# An antibody Fv against an archaeal chorismate mutase I

The starting design was an antibody Fv that could not be placed on its target with any certainty, so it had no dependable contacts to describe. The target was chorismate mutase I from Archaea, possibly a single domain of the protein. Every structure and binding outcome here was computed, and none was measured.

Target sequence: MTAIDEVRSKIEKLDQDIISLIAERTDLAEEVLESKKEEHRSINDDTQNQVVLDRAANIATEKNLDSGAVKEIYEILIRMSIERQHELSGEGNLP

Starting design: VH: QVQLVESGGGVVQPGRSLRLSCAASGFTFSNYRMHWVRQAPGKGLEWVAVIGIRGIPKYYTDSVKGRFTISRDNSKNTLYLQMNTLRAEDTAVYYCARDLGYYSGYYYKYMDVWGKGTTVTVSS VL: DIQMTQSPSSLSASVGDRVTITCRASQSINKHLNWYQQKPGKAPKLLIYAASSLQSGVPSRFSGSGSGTDFTLTISSLQPEDFATYYCQQGLLSRRTFGGGTKVEIK

This is the structural model for those sequences.
Amino acid sequence: MTAIDEVRSKIEKLDQDIISLIAERTDLAEEVLESKKEEHRSINDDTQNQVVLDRAANIATEKNLDSGAVKEIYEILIRMSIERQHELSGEGNLP
Amino acid sequence: QVQLVESGGGVVQPGRSLRLSCAASGFTFSNYRMHWVRQAPGKGLEWVAVIGIRGIPKYYTDSVKGRFTISRDNSKNTLYLQMNTLRAEDTAVYYCARDLGYYSGYYYKYMDVWGKGTTVTVSS
Amino acid sequence: DIQMTQSPSSLSASVGDRVTITCRASQSINKHLNWYQQKPGKAPKLLIYAASSLQSGVPSRFSGSGSGTDFTLTISSLQPEDFATYYCQQGLLSRRTFGGGTKVEIK
Repeated sequence: MTAIDEVRSKIEKLDQDIISLIAERTDLAEEVLESKKEEHRSINDDTQNQVVLDRAANIATEKNLDSGAVKEIYEILIRMSIERQHELSGEGNLP
Repeated sequence: QVQLVESGGGVVQPGRSLRLSCAASGFTFSNYRMHWVRQAPGKGLEWVAVIGIRGIPKYYTDSVKGRFTISRDNSKNTLYLQMNTLRAEDTAVYYCARDLGYYSGYYYKYMDVWGKGTTVTVSS
Repeated sequence: DIQMTQSPSSLSASVGDRVTITCRASQSINKHLNWYQQKPGKAPKLLIYAASSLQSGVPSRFSGSGSGTDFTLTISSLQPEDFATYYCQQGLLSRRTFGGGTKVEIK
């Protein structure tokens, strides 16, 4: 067991945690969709999407991370949530 | 070795309460949603409840809403089901199950690990 | 809620037979359909997830197909150890729904 192997093991654990949080965030699409139906909002809400991106960029800056890179990650997360909402509503794309 | 072990079952009178526990080992419990599923004698499987990785969200089957509370303690790797106001129709074997799965760019959910079950009997 | 209608409720077949079990969802669930096997006195065991993907350690005689509302579990050549009850389950919504089960009896 080398020092690089120990670091790689720690990274693998972090990756599992990150993926689990992404999965949980995506699972909350069910609650988001229900709220949007009650308020008669569209699934793709550009104004709210921009609020999320701005928040992510601010948090990234506070954490001394590249805010542009973090925004790119959140664009993907938003797309995943929107795709999930479409699937739950019966409008989702099929593979 | 991944394992789930339920406990806390027993025989109780209608209207009484019971708390089930599910001890998890061999995996990072806090990364998984968890379920309770029950099976009445001679009957099929009935999903009861699910809890998210941080203790939210919680969803319940209609027949137990307001009476049962699912909860988890990630520091103890333990899932709970608090069952209040028990009825005869709650008589069943209760399983805990681990939710798992992501596949081919779609989020797929399935219960890949199950406990052996704990028996709850509600009779006067 | 999404209702899962499973048929038949029971069947008898001989070793070597091809067995087909069907499951219908009350609304489209895409490929979010899982199959479980349960032997008497035992916990359920996952066989198939995502409609057609075999869980590790499941014999290749088991297969699943379907998308949308109609799904099929097939056992290509029934073996004595396949005597069990089979359940489908929708995995689209956080609140899950099981089918009523199909009891497979060996003649």

The prefixes H: and L: mark the binder's heavy and light chains, and residues without a prefix belong to the target. Numbering runs sequentially along each chain. Each trial was built on, and compared with, the current lead, meaning the best design up to that point.

## The heavy-chain loops and CDR-L3

In trial 1, H:Ile56Thr was modeled, and the stability of the complex was about unchanged. This CDR-H2 substitution kept a branched side chain while adding a hydroxyl. Neither version had a reliable placement on the target, and the starting design remained the current lead.

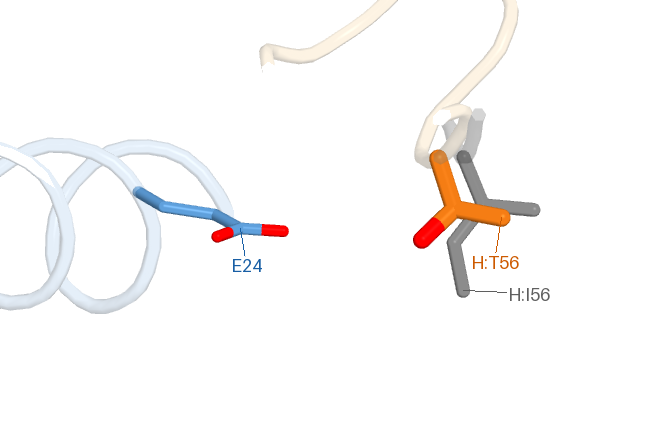
H:Ile56Thr near target Glu24, with the old side chain in gray, the new one in orange and the target in blue. Dashes in these pictures mark polar contacts in a single prediction; a bond that most other predictions lack is treated as absent in the text.

Trial 2 combined H:Thr28Asn, H:Tyr107Glu and L:Leu93Tyr, a predicted setback for binding. It altered a polar residue in CDR-H1, swapped a CDR-H3 ring for an acid and added a ring to CDR-L3. With the pose unresolved, no contact explained the loss, and the set was dropped.

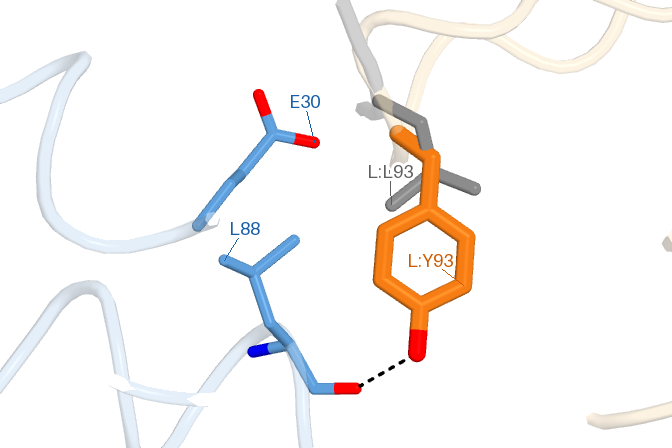
L:Leu93Tyr with target Glu30 and Leu88.

Trial 3 introduced L:Ser94Gln, and the model indicated looser binding. A longer polar side chain at this CDR-L3 position did not settle the pose, and serine stayed.

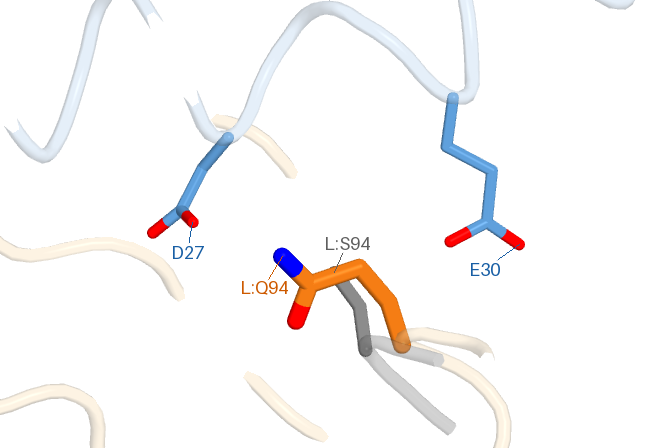
L:Ser94Gln with target Asp27 and Glu30.

## CDR-H1 and the surrounding loops

Given H:Arg33Met, the trial 4 variant was expected to roughly equal the current lead in binding. Removing this CDR-H1 positive charge made little difference while the binder had no defined seat on the target. Arginine was retained.

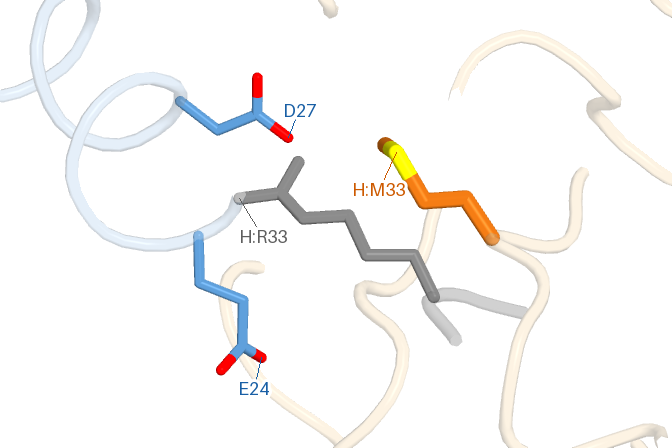
H:Arg33Met with target Glu24 and Asp27.

Trial 5 examined H:Arg33Ala, H:Tyr106Gly and H:Lys109Ser, which together were predicted to reduce binding. They stripped large side chains from CDR-H1 and CDR-H3, possibly removing useful surface or loosening the loops. The uncertain pose left that unconfirmed, and none was kept.

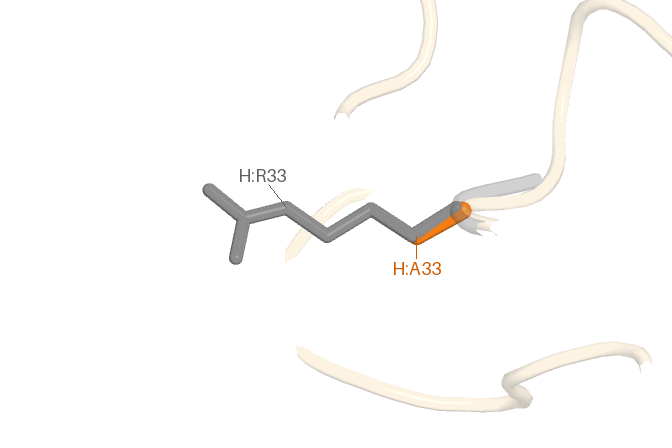
H:Arg33Ala, with the old binder laid onto the new pose and no target residue close enough to draw.

When H:Tyr59Glu and L:Leu92Asp were modeled in trial 6, the complex was destabilized. Acids replaced a CDR-H2 ring and a CDR-L3 hydrophobe. Extra negative charge may have suited this acid-rich target poorly, though there were no trustworthy contacts to show it. The pair was discarded.

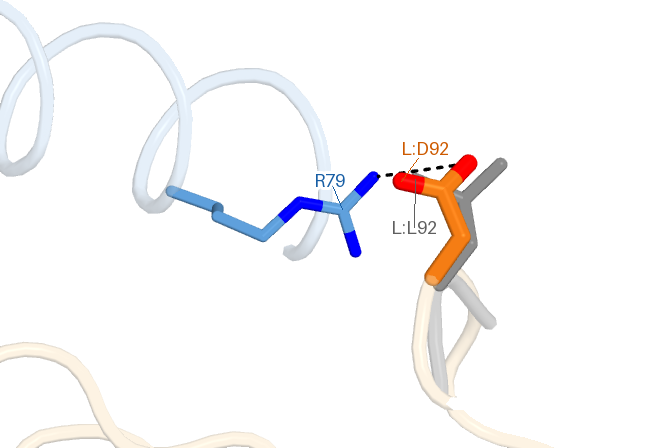
L:Leu92Asp with target Arg79, the old binder laid onto the new pose.

In trial 7, H:Asn31Gln was a roughly neutral change for predicted binding. It lengthened a CDR-H1 amide side chain by one carbon and left the placement in doubt. The current lead stood.

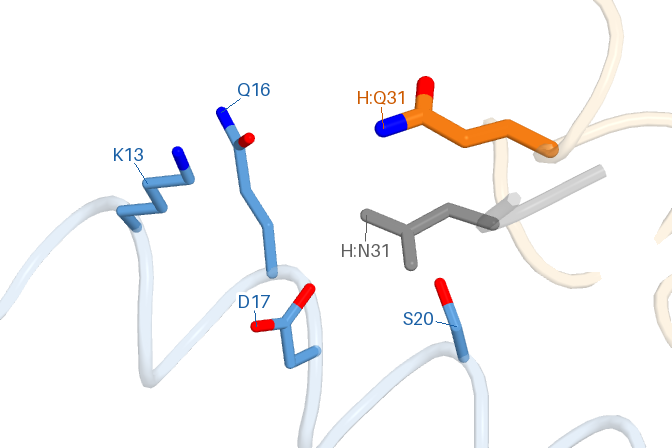
H:Asn31Gln with target Lys13, Gln16, Asp17 and Ser20.

## CDR-H3 and the light-chain loops

Trial 8 introduced H:Lys109Arg, L:Asn30Asp and L:Ser94Gly, and computed binding became looser. These enlarged a basic group in CDR-H3, put an acid in CDR-L1 and made CDR-L3 more flexible. Without a settled pose, none could be singled out, and all were set aside.

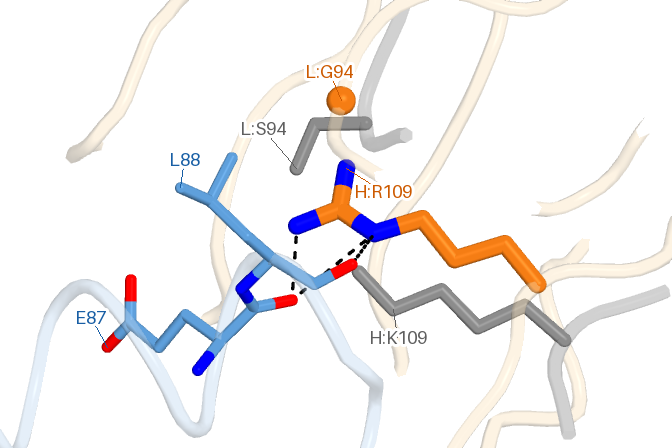
H:Lys109Arg and L:Ser94Gly with target Glu87 and Leu88, the old binder laid onto the new pose.

Given H:Pro57Thr, H:Tyr107Ser and L:Leu92Phe, the trial 9 variant was expected to fall short of the current lead. It released a proline constraint in CDR-H2, removed a ring from CDR-H3 and added one to CDR-L3. No dependable interface emerged to explain the result, and the variant was dropped.

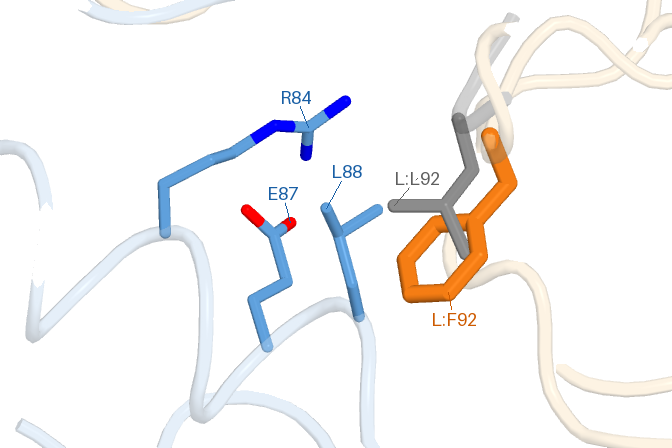
L:Leu92Phe with target Arg84, Glu87 and Leu88.

Trial 10 tested L:Leu92Tyr, which was predicted to reduce binding. Here the position was changed alone, so the loss belonged to tyrosine. Together with the aspartate and phenylalanine variants, this suggested that leucine's size and nonpolar shape suited the site, although the pose remained unclear. Leucine stayed.

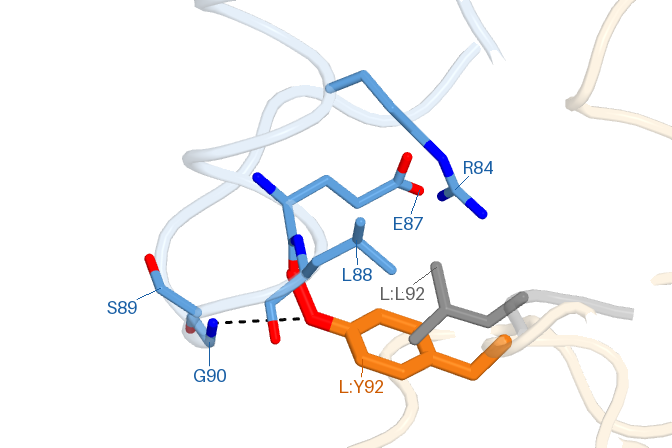
L:Leu92Tyr with target Arg84, Glu87, Leu88, Ser89 and Gly90.

When H:Lys109Arg and L:His32Gly were modeled in trial 11, the complex was less stable. Arginine kept the CDR-H3 charge, while glycine removed a CDR-L1 ring capable of hydrogen bonding. Contacts again offered no explanation, and because arginine had appeared only in combinations, its own effect was unknown. The starting design was still the current lead.

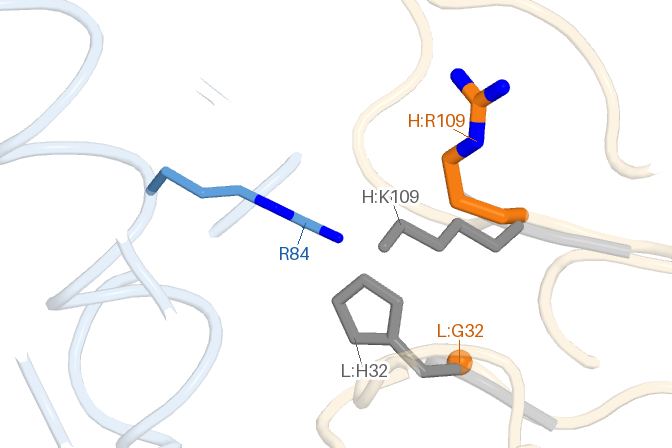
H:Lys109Arg and L:His32Gly with target Arg84, the old binder laid onto the new pose.

## CDR-H2 and the CDR3 loops

Trial 12 combined H:Pro57Asn, L:Leu93Phe and L:Ser94Leu, an improvement for predicted binding. The previously unplaced binder now took a defined position against the target's helices. H:Asn57 hydrogen bonded to Glu24 through its own backbone, also bonded to that residue's backbone, and lay against Glu24, Asp27 and Leu28. Unlike proline, asparagine can donate hydrogen bonds from both its backbone and its side chain, which plausibly suited this acidic patch.

In CDR-L3, L:Phe93 rested against Glu30 and Leu88, while L:Leu94 leaned on Asp27 and made a backbone hydrogen bond to Glu30. Nonpolar side chains can cover both a leucine and the carbon stems of acidic residues, which may explain why this set did better than the lone glutamine at L:94. No substitution was isolated, so the credit was shared, and the variant became the current lead.

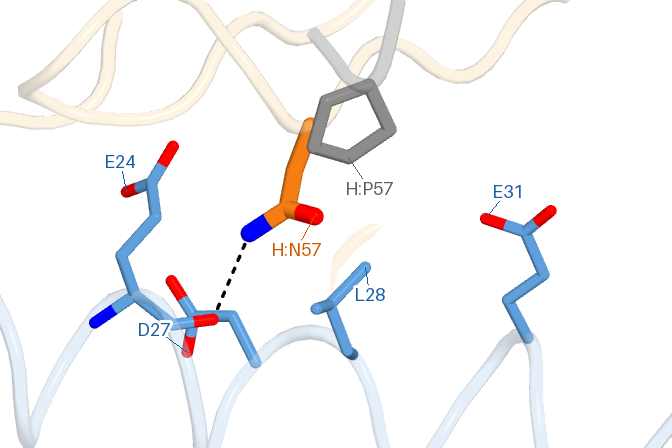
H:Pro57Asn with target Glu24, Asp27, Leu28 and Glu31.

Trial 13 introduced H:Arg54Lys, and the model indicated tighter binding. In this CDR-H2 position, arginine had only rested against Leu21. Lysine formed a salt bridge with Asp17, lay along Ser20, Leu21 and Glu24, and hydrogen bonded to Glu24 through its backbone. Both residues are positive, so the gain probably came from fit, with the slimmer lysine following the helix and bringing its charge to the acid. A hydrogen bond from L:Gln27 to the Leu88 backbone was lost, but the variant still became the current lead.

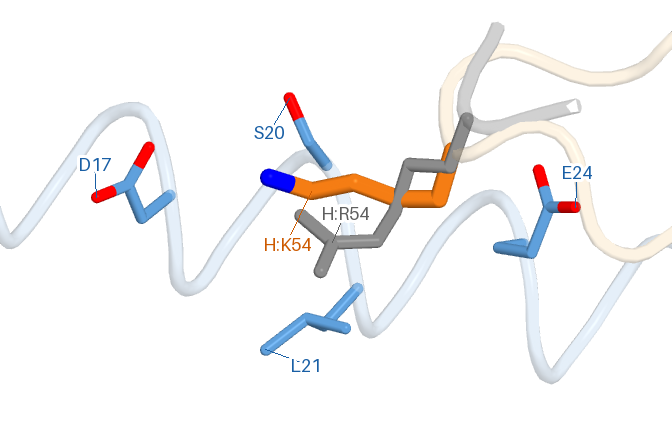
H:Arg54Lys with target Asp17, Ser20, Leu21 and Glu24.

Given H:Tyr107Leu, L:Leu92Gly and L:Leu94Phe, the trial 14 variant was expected to fall far short of the current lead. Beforehand, H:Tyr107 had touched Glu87. L:Leu92 had nestled against Glu87 and Leu88 with a backbone hydrogen bond to Arg84, and L:Leu94 had engaged Asp27 and Glu30. Afterward, the binder could no longer be reliably placed. Glycine may have removed packing and loosened CDR-L3, and phenylalanine may have crowded the helix, but the effects could not be separated. None was carried forward.

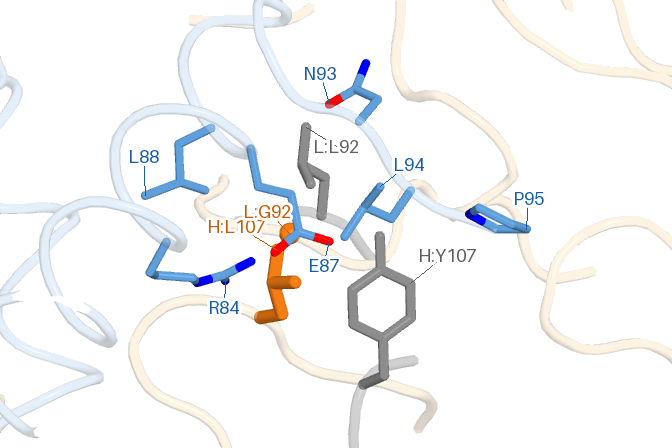
H:Tyr107Leu and L:Leu92Gly with target Arg84, Glu87, Leu88, Asn93, Leu94 and Pro95, the variant laid onto the earlier design's pose.

Trial 15 paired H:Ile53Val with H:Tyr107Val and was predicted to enhance binding. H:Val53 kept isoleucine's backbone hydrogen bond to Glu24 and added contact with Ser20. H:Val107 gave up tyrosine's contact with Glu87 and had no consistent partner. Elsewhere, H:Gly55 gained a backbone hydrogen bond to Glu24, H:Tyr59 bonded to the Asp27 backbone, and the bond from L:Gln27 to Leu88 returned.

The smaller side chains may have let the loops settle closer, though neither was tested alone. The H:107 ring was evidently dispensable here, which cast more suspicion on the light-chain substitutions in trial 14. Both valines were kept.

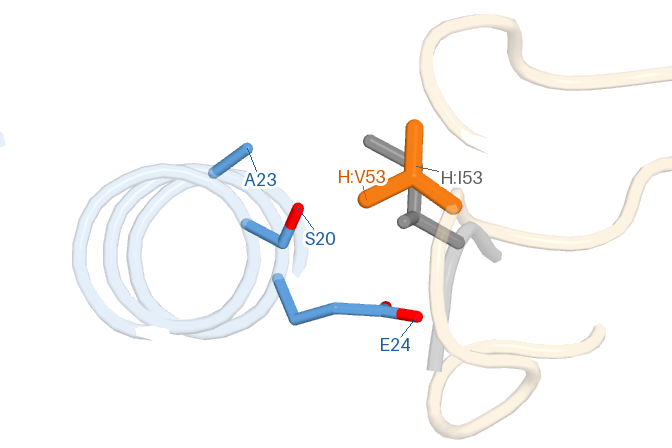
H:Ile53Val with target Ser20, Ala23 and Glu24.

## The assembled interface

The trial 15 variant was the best design overall, carrying H:Ile53Val, H:Arg54Lys, H:Pro57Asn, H:Tyr107Val, L:Leu93Phe and L:Ser94Leu. Its predicted binding was far better than that of the start, although confidence in the modeled interface was only moderate.

Final design: VH: QVQLVESGGGVVQPGRSLRLSCAASGFTFSNYRMHWVRQAPGKGLEWVAVIGVKGINKYYTDSVKGRFTISRDNSKNTLYLQMNTLRAEDTAVYYCARDLGYYSGYVYKYMDVWGKGTTVTVSS VL: DIQMTQSPSSLSASVGDRVTITCRASQSINKHLNWYQQKPGKAPKLLIYAASSLQSGVPSRFSGSGSGTDFTLTISSLQPEDFATYYCQQGLFLRRTFGGGTKVEIK

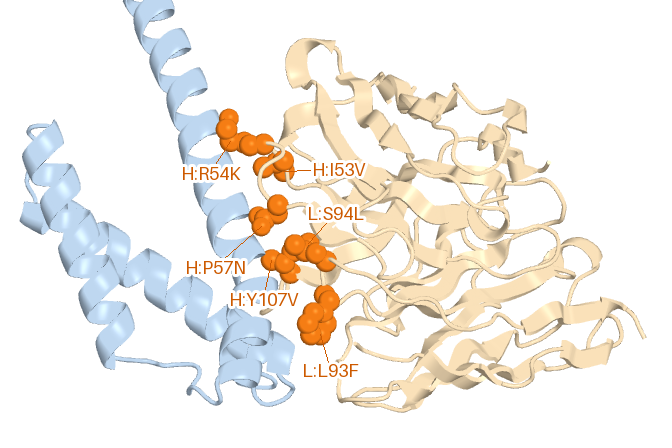
The whole final complex, with the target in pale blue, the binder in pale orange and side chains that differ from the start as orange spheres.

## What the target wants from a binder

The predictions favored a binder that met the acidic helix from Asp17 to Glu30 with hydrogen bonds and well-placed positive charges. The backbone from H:Val53 to H:Asn57 gathered around Glu24, with a compact side chain at H:53, lysine at H:54 reaching Asp17 and an amide at H:57. H:Arg33 formed a salt bridge with Asp27, although replacing it had been neutral before the pose settled, and L:Arg95 formed one with Glu30.

The models also favored a nonpolar CDR-L3, with L:Leu92, L:Phe93 and L:Leu94 spanning from Glu87 and Leu88 across to Asp27 and Glu30. Around this core, L:His32 hydrogen bonded to Glu87, and H:Tyr106 rested on Glu87 while bonding to the Gly92 backbone. H:107 needed no ring.

Tyrosine at L:92 and glutamine at L:94 were each disfavored on their own in the starting design. Every other replacement of L:Leu92, and every added acid or glycine, also came with weaker predicted binding, though only in combinations. H:Lys109 remained close to the like-charged Arg84, a possible repulsion that no trial tested in isolation.